Q: The target is a PilZ domain-containing protein from Paenibacillus: MFEASAQESSPSIQQPLRVLLHSRTVIEGESTVATGVLSYIEGDLMEVELPEYEQFELGEQVKITMYSPVGMFTFITKIIARHLGSLLFVNPPQHQKKFADKREHPRVEARNSGIASIFKITDENGPDQLSQMTINLLDISMNGLGFLVAPHCEWKIGHKLNVELDLGFKLQGEVYIIRQEQKESTLMCGGTLELMDNLSSRALRAFILRRQVEVYVQSKKPTLS

The starting minibinder, 63 residues long, is: MRIEDLSEDKQILYFIIEAAFNPDYDDGPPSDETLEEMWEASKQMMPSLNDEDKEEFFKYFGR

Where do they meet?

A: The binder's first helix spans the target's Leu58, Lys78 and Ile80 and a target helix running from Leu199 to Val213. Its second helix reaches the target's Leu199, Arg202 and Phe169. All structures and outcomes here are computational predictions, not measured results.

Q: Starting from that binder, is binding predicted to weaken with methionine in place of Gln11, phenylalanine in place of Leu13 and lysine in place of Glu18?

A: Yes, it is predicted to weaken greatly. No reliable pose emerges. These first-helix residues met the target's Leu58, Arg210 and Lys78 respectively, and turning Glu18's salt bridge into a meeting of positive charges may contribute.

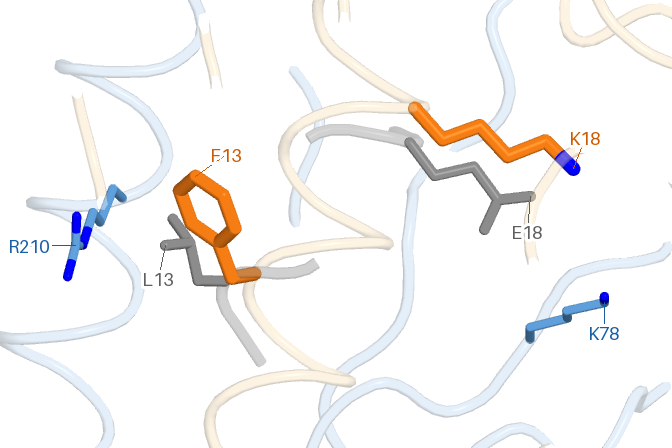
Lysine in place of Glu18 and phenylalanine in place of Leu13 near target Lys78 and Arg210, with old side chains gray, new ones orange and target residues blue. The close-ups each come from a single predicted structure, whose polar contacts are dashed; the text follows the consensus of the predictions, so the two can differ.

Q: Does lysine in place of Asp24, with serine in place of Glu37, outperform the current lead, still the starting design?

A: No, it is predicted to underperform badly. The loop position loses target Gln94. Ser37 gives up the salt bridge to target Arg202 and only grazes target Leu199, which the binder's Phe21 also releases. Uncovering that leucine may be costly.

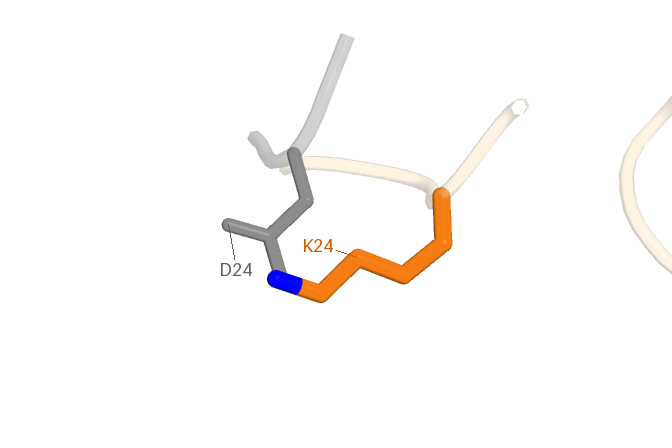
Lysine in place of Asp24, with the old binder laid onto the new pose.

Q: Is predicted binding tighter with valine in place of Leu13, tyrosine in place of Ala20 and threonine in place of Phe21?

A: No, modelled binding is far weaker, and the pose is uncertain. Ala20 lay against target Arg205 and Ala206, where tyrosine may not fit, while threonine offers target Leu199 less hydrophobic surface than Phe21 did.

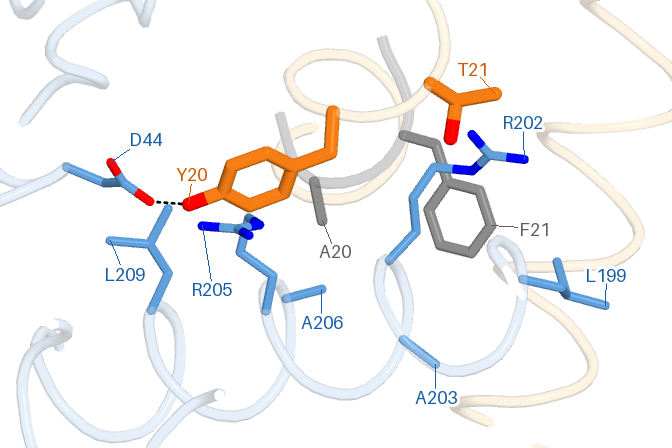
Tyrosine in place of Ala20 and threonine in place of Phe21, near target Leu199, Arg202 and Ala206.

Q: What is expected of aspartate in place of Leu13 and phenylalanine in place of Ile16?

A: Binding is expected to be greatly impaired. Asp13 forms a salt bridge with target Arg210, and Phe16 trades target Ala206 for Ile80 and Val213. But the binder's second helix loses contacts with target Leu199 and Phe169, suggesting the ring unseats it.

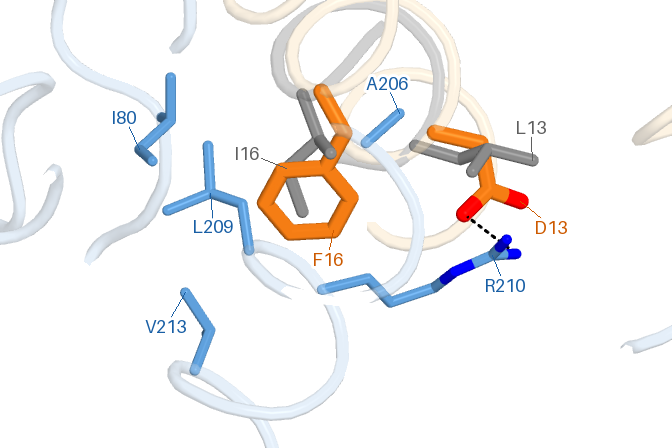
Phenylalanine in place of Ile16 and aspartate in place of Leu13, near target Ile80, Arg210 and Val213.

Q: Does tyrosine in place of Gln11, with glutamine in place of Phe21, hurt predicted binding?

A: Yes, predicted binding suffers severely, with no dependable pose. Gln11 touched target Leu58 and Phe21 covered target Leu199, where polar glutamine seems a poor substitute.

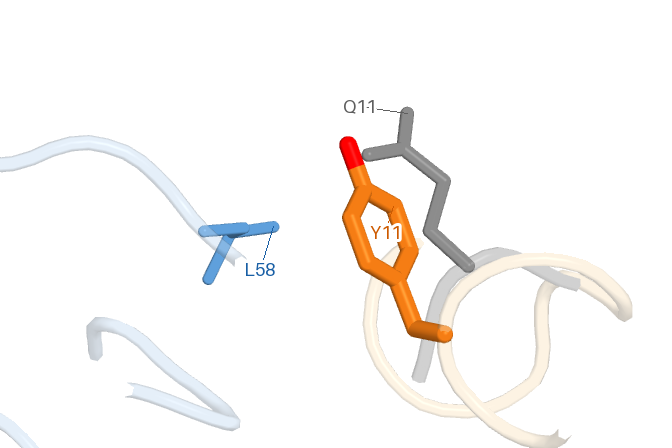
Tyrosine in place of Gln11, beside target Leu58.

Q: Can I order glycine in place of Phe21 and glutamine in place of Glu37 and expect binding to hold?

A: No, predicted binding drops sharply. The model cannot place this binder confidently. Both original residues met target Leu199 and Arg202; glycine removes the ring, and glutamine the charge.

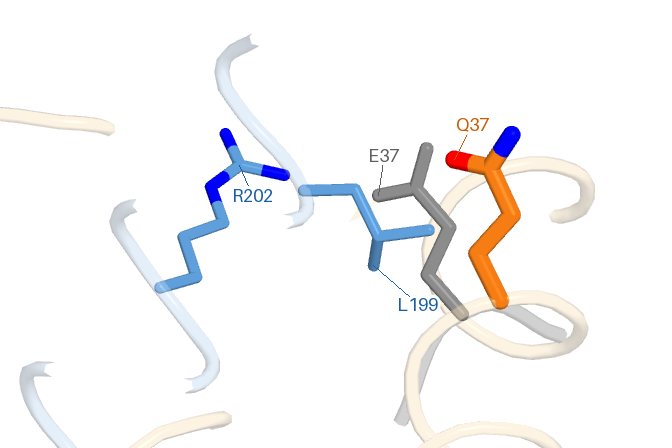
Glutamine in place of Glu37 near target Leu199 and Arg202, laid onto the earlier pose.

Q: Is binding expected to weaken with threonine in place of Ile12, lysine in place of Tyr25 and glycine in place of Gln44?

A: No, better binding is predicted, and all three edits enter the current lead. Ile12 rested on target Leu58, whereas Thr12 hydrogen-bonds to the backbone of target Ile80. The binder's Glu8 also gains a salt bridge with target Arg82. These gains plausibly outweigh Lys25 leaving the target's strands and Gly44 merely brushing target Phe169, though no edit is isolated.

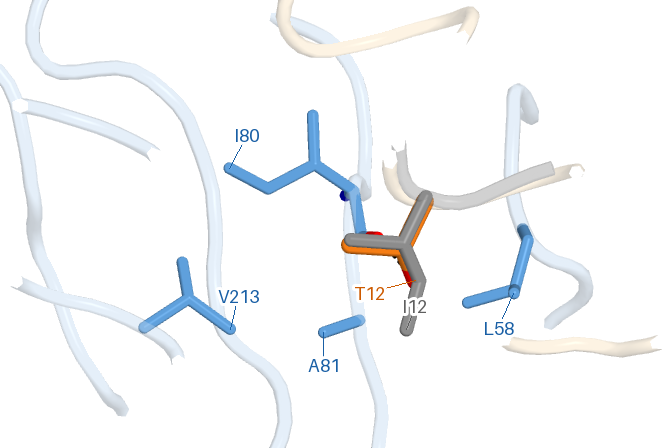
Threonine in place of Ile12, near target Leu58 and Ile80.

Q: Does phenylalanine in place of Ile16, with aspartate in place of Met45, outperform the current lead?

A: No, it falls far behind in the predictions, without a trustworthy pose. Met45 nestled among target Phe169, Ala206, Phe207 and Arg210, a largely hydrophobic spot ill suited to aspartate. Phe16 may again be too bulky.

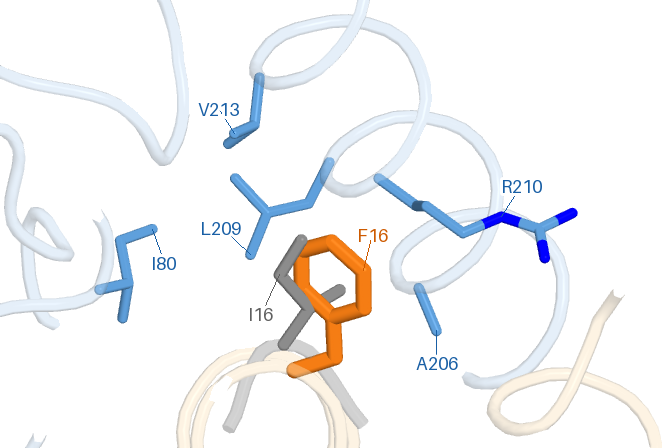
Phenylalanine in place of Ile16, near target Ala206, Leu209 and Arg210.

Q: Is predicted binding tighter with isoleucine in place of Gln11, tryptophan in place of Phe21 and glutamine in place of Pro23?

A: No, computed binding is weaker. Ile11 and Trp21 keep their predecessors' partners, and Gln23 adds a hydrogen bond to target Asp44, so the contacts don't explain the loss.

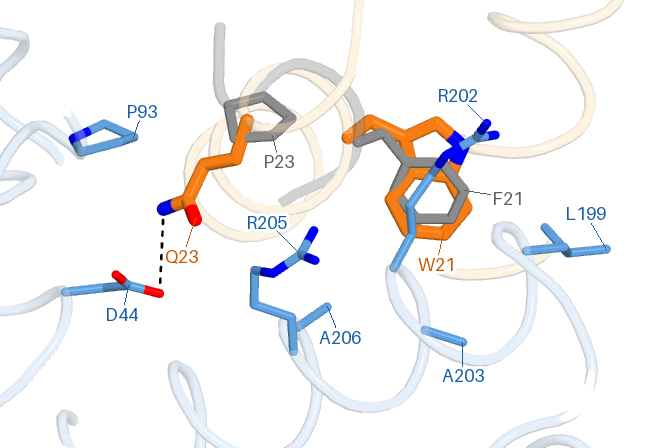
Tryptophan in place of Phe21 and glutamine in place of Pro23, near target Asp44, Pro93 and Leu199.

Q: What is expected of aspartate in place of Phe15, leucine in place of Glu18 and arginine in place of Glu37?

A: Binding is expected to be badly impaired, and no pose is convincing. Aspartate probably cannot replace Phe15's packing against target Leu58, Gly59 and Ile80. Leucine cannot form a salt bridge with target Lys78, and Arg37 may repel target Arg202.

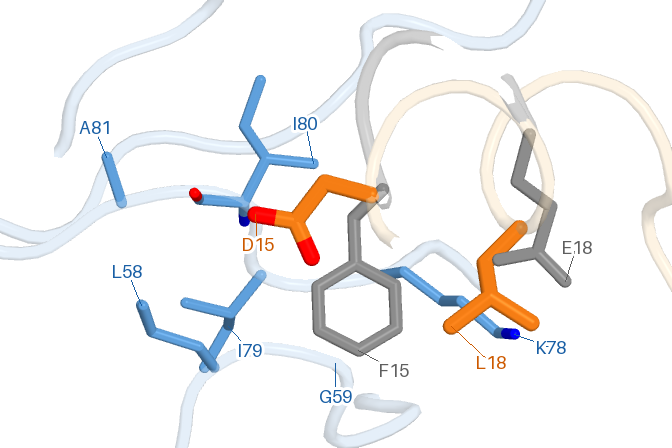
Aspartate in place of Phe15 and leucine in place of Glu18 near target Leu58, Lys78 and Ile80, laid onto the earlier pose.

Q: Do proline in place of Phe21, serine in place of Glu37 and lysine in place of Met46 hurt predicted binding?

A: Yes, predicted binding suffers heavily, leaving the pose unresolved. The first two edits shrink side chains covering target Leu199, and proline may distort the helix. Met46 only skimmed target Arg210.

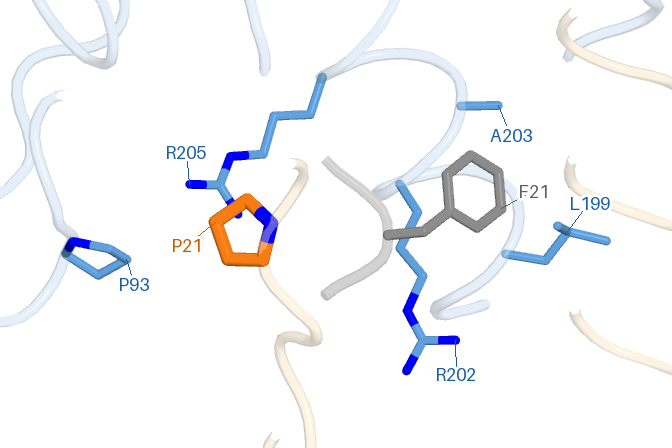
Proline in place of Phe21 near target Leu199 and Arg202, laid onto the earlier pose.

Q: Can I safely order isoleucine in place of Gln11, glutamate in place of Leu13 and phenylalanine in place of Ile17?

A: No, modelled binding drops steeply. Glu13 gains a salt bridge with target Arg210 and Phe17 presses on target Ala206, but the binder's Phe15 loses target Leu58 and its Met45 loses target Arg210. The new contacts may displace better ones.

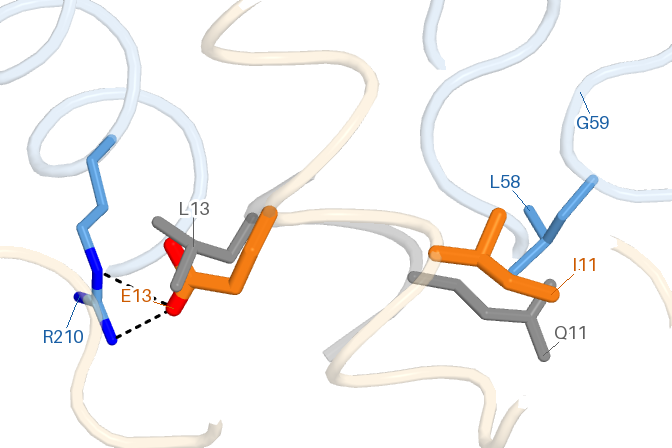
Isoleucine in place of Gln11 and glutamate in place of Leu13, near target Leu58 and Arg210.

Q: Is binding predicted to weaken with asparagine in place of Glu37 and threonine in place of Ala41?

A: No, better binding is expected, and both edits join the current lead. Asn37 keeps target Leu199. Ala41 hardly reached target Phe169, whereas Thr41 sits against it and target Ala203, perhaps filling a gap. The binder's Phe21 also gains a backbone hydrogen bond to target Arg202.

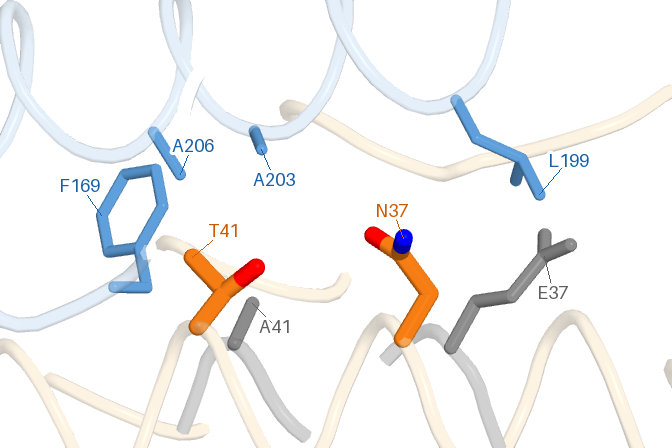
Threonine in place of Ala41 and asparagine in place of Glu37, near target Phe169, Leu199 and Ala203.

Q: Does isoleucine in place of Gln11, with glutamine in place of Ala19, outperform the current lead?

A: No, it is predicted to underperform. Ile11 retains target Leu58, and Gln19 leans on target Val90 and Leu209, which alanine scarcely touched. Burying a polar amide there may be unfavorable, though Ile11 could equally be responsible.

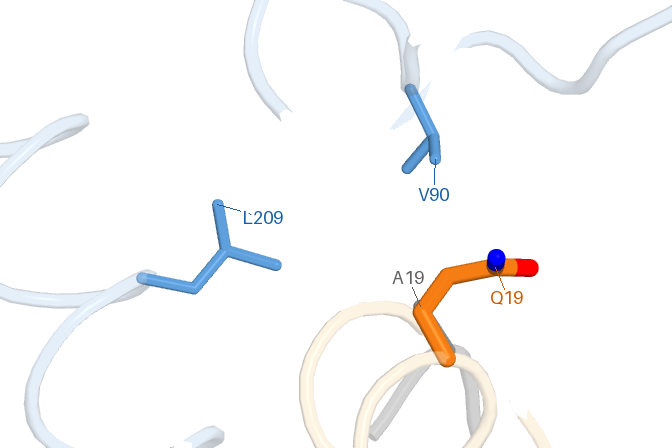
Glutamine in place of Ala19, near target Val90 and Leu209.

Q: Is predicted binding tighter with proline in place of Lys25 and leucine in place of Met45?

A: No, modelled binding is essentially unchanged, so the current lead stays. Neither lysine nor proline at loop position 25 holds the target, and leucine, hydrophobic and similar in size, keeps methionine's packing partners.

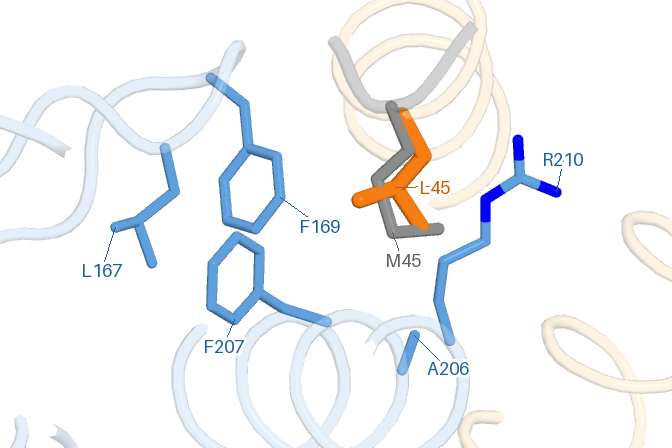
Leucine in place of Met45, near target Phe169, Phe207 and Arg210.

Q: What is expected of glutamine in place of Gly44 and phenylalanine in place of Met45?

A: Binding is expected to be much impaired, with no credible pose. Both edits add bulk beside target Phe169, where the rigid ring may not fit as methionine and leucine do.

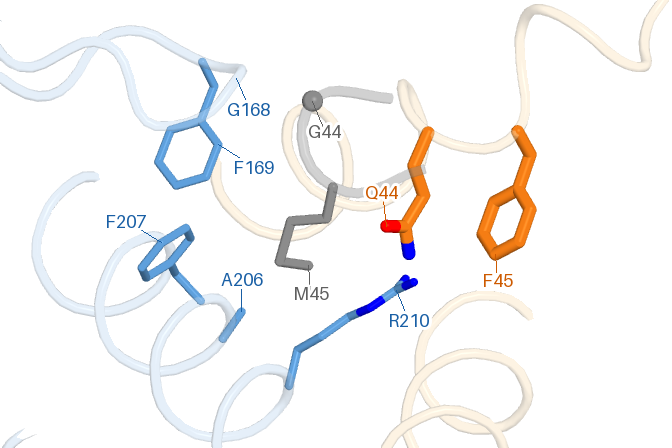
Phenylalanine in place of Met45 and glutamine in place of Gly44 near target Phe169 and Phe207, laid onto the earlier pose.

Q: Which design is best overall?

A: The one from round thirteen, carrying Thr12, Lys25, Asn37, Thr41 and Gly44. It has a confidently modelled interface and far better predicted binding than the start: MRIEDLSEDKQTLYFIIEAAFNPDKDDGPPSDETLENMWETSKGMMPSLNDEDKEEFFKYFGR

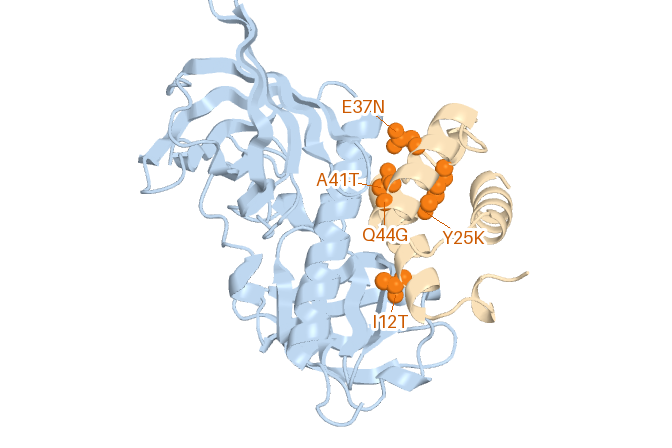
The final complex, target pale blue and binder pale orange, with changed side chains as orange spheres.

Q: What does this target want from a binder?

A: The predictions favor hydrophobic anchors of the right size: binder Phe15 on target Leu58 and Ile80, Ile16 on Ala206 and Leu209, Phe21 on Leu199, and methionine or leucine at 45 against Phe169 and Phe207. Around these, they favor Thr12 hydrogen-bonding to the target backbone, Glu8 and Glu18 pairing with target Arg82 and Lys78, small residues at 19 and 20, Asn37 on target Leu199 and Thr41 against target Phe169.

They disfavor variants that replace Phe21, put rings at 16, 20 or 45, add charge at 15 or 45, or place an acid at 13, even when it forms a salt bridge. Every round combined edits, so these single-position preferences remain inferences.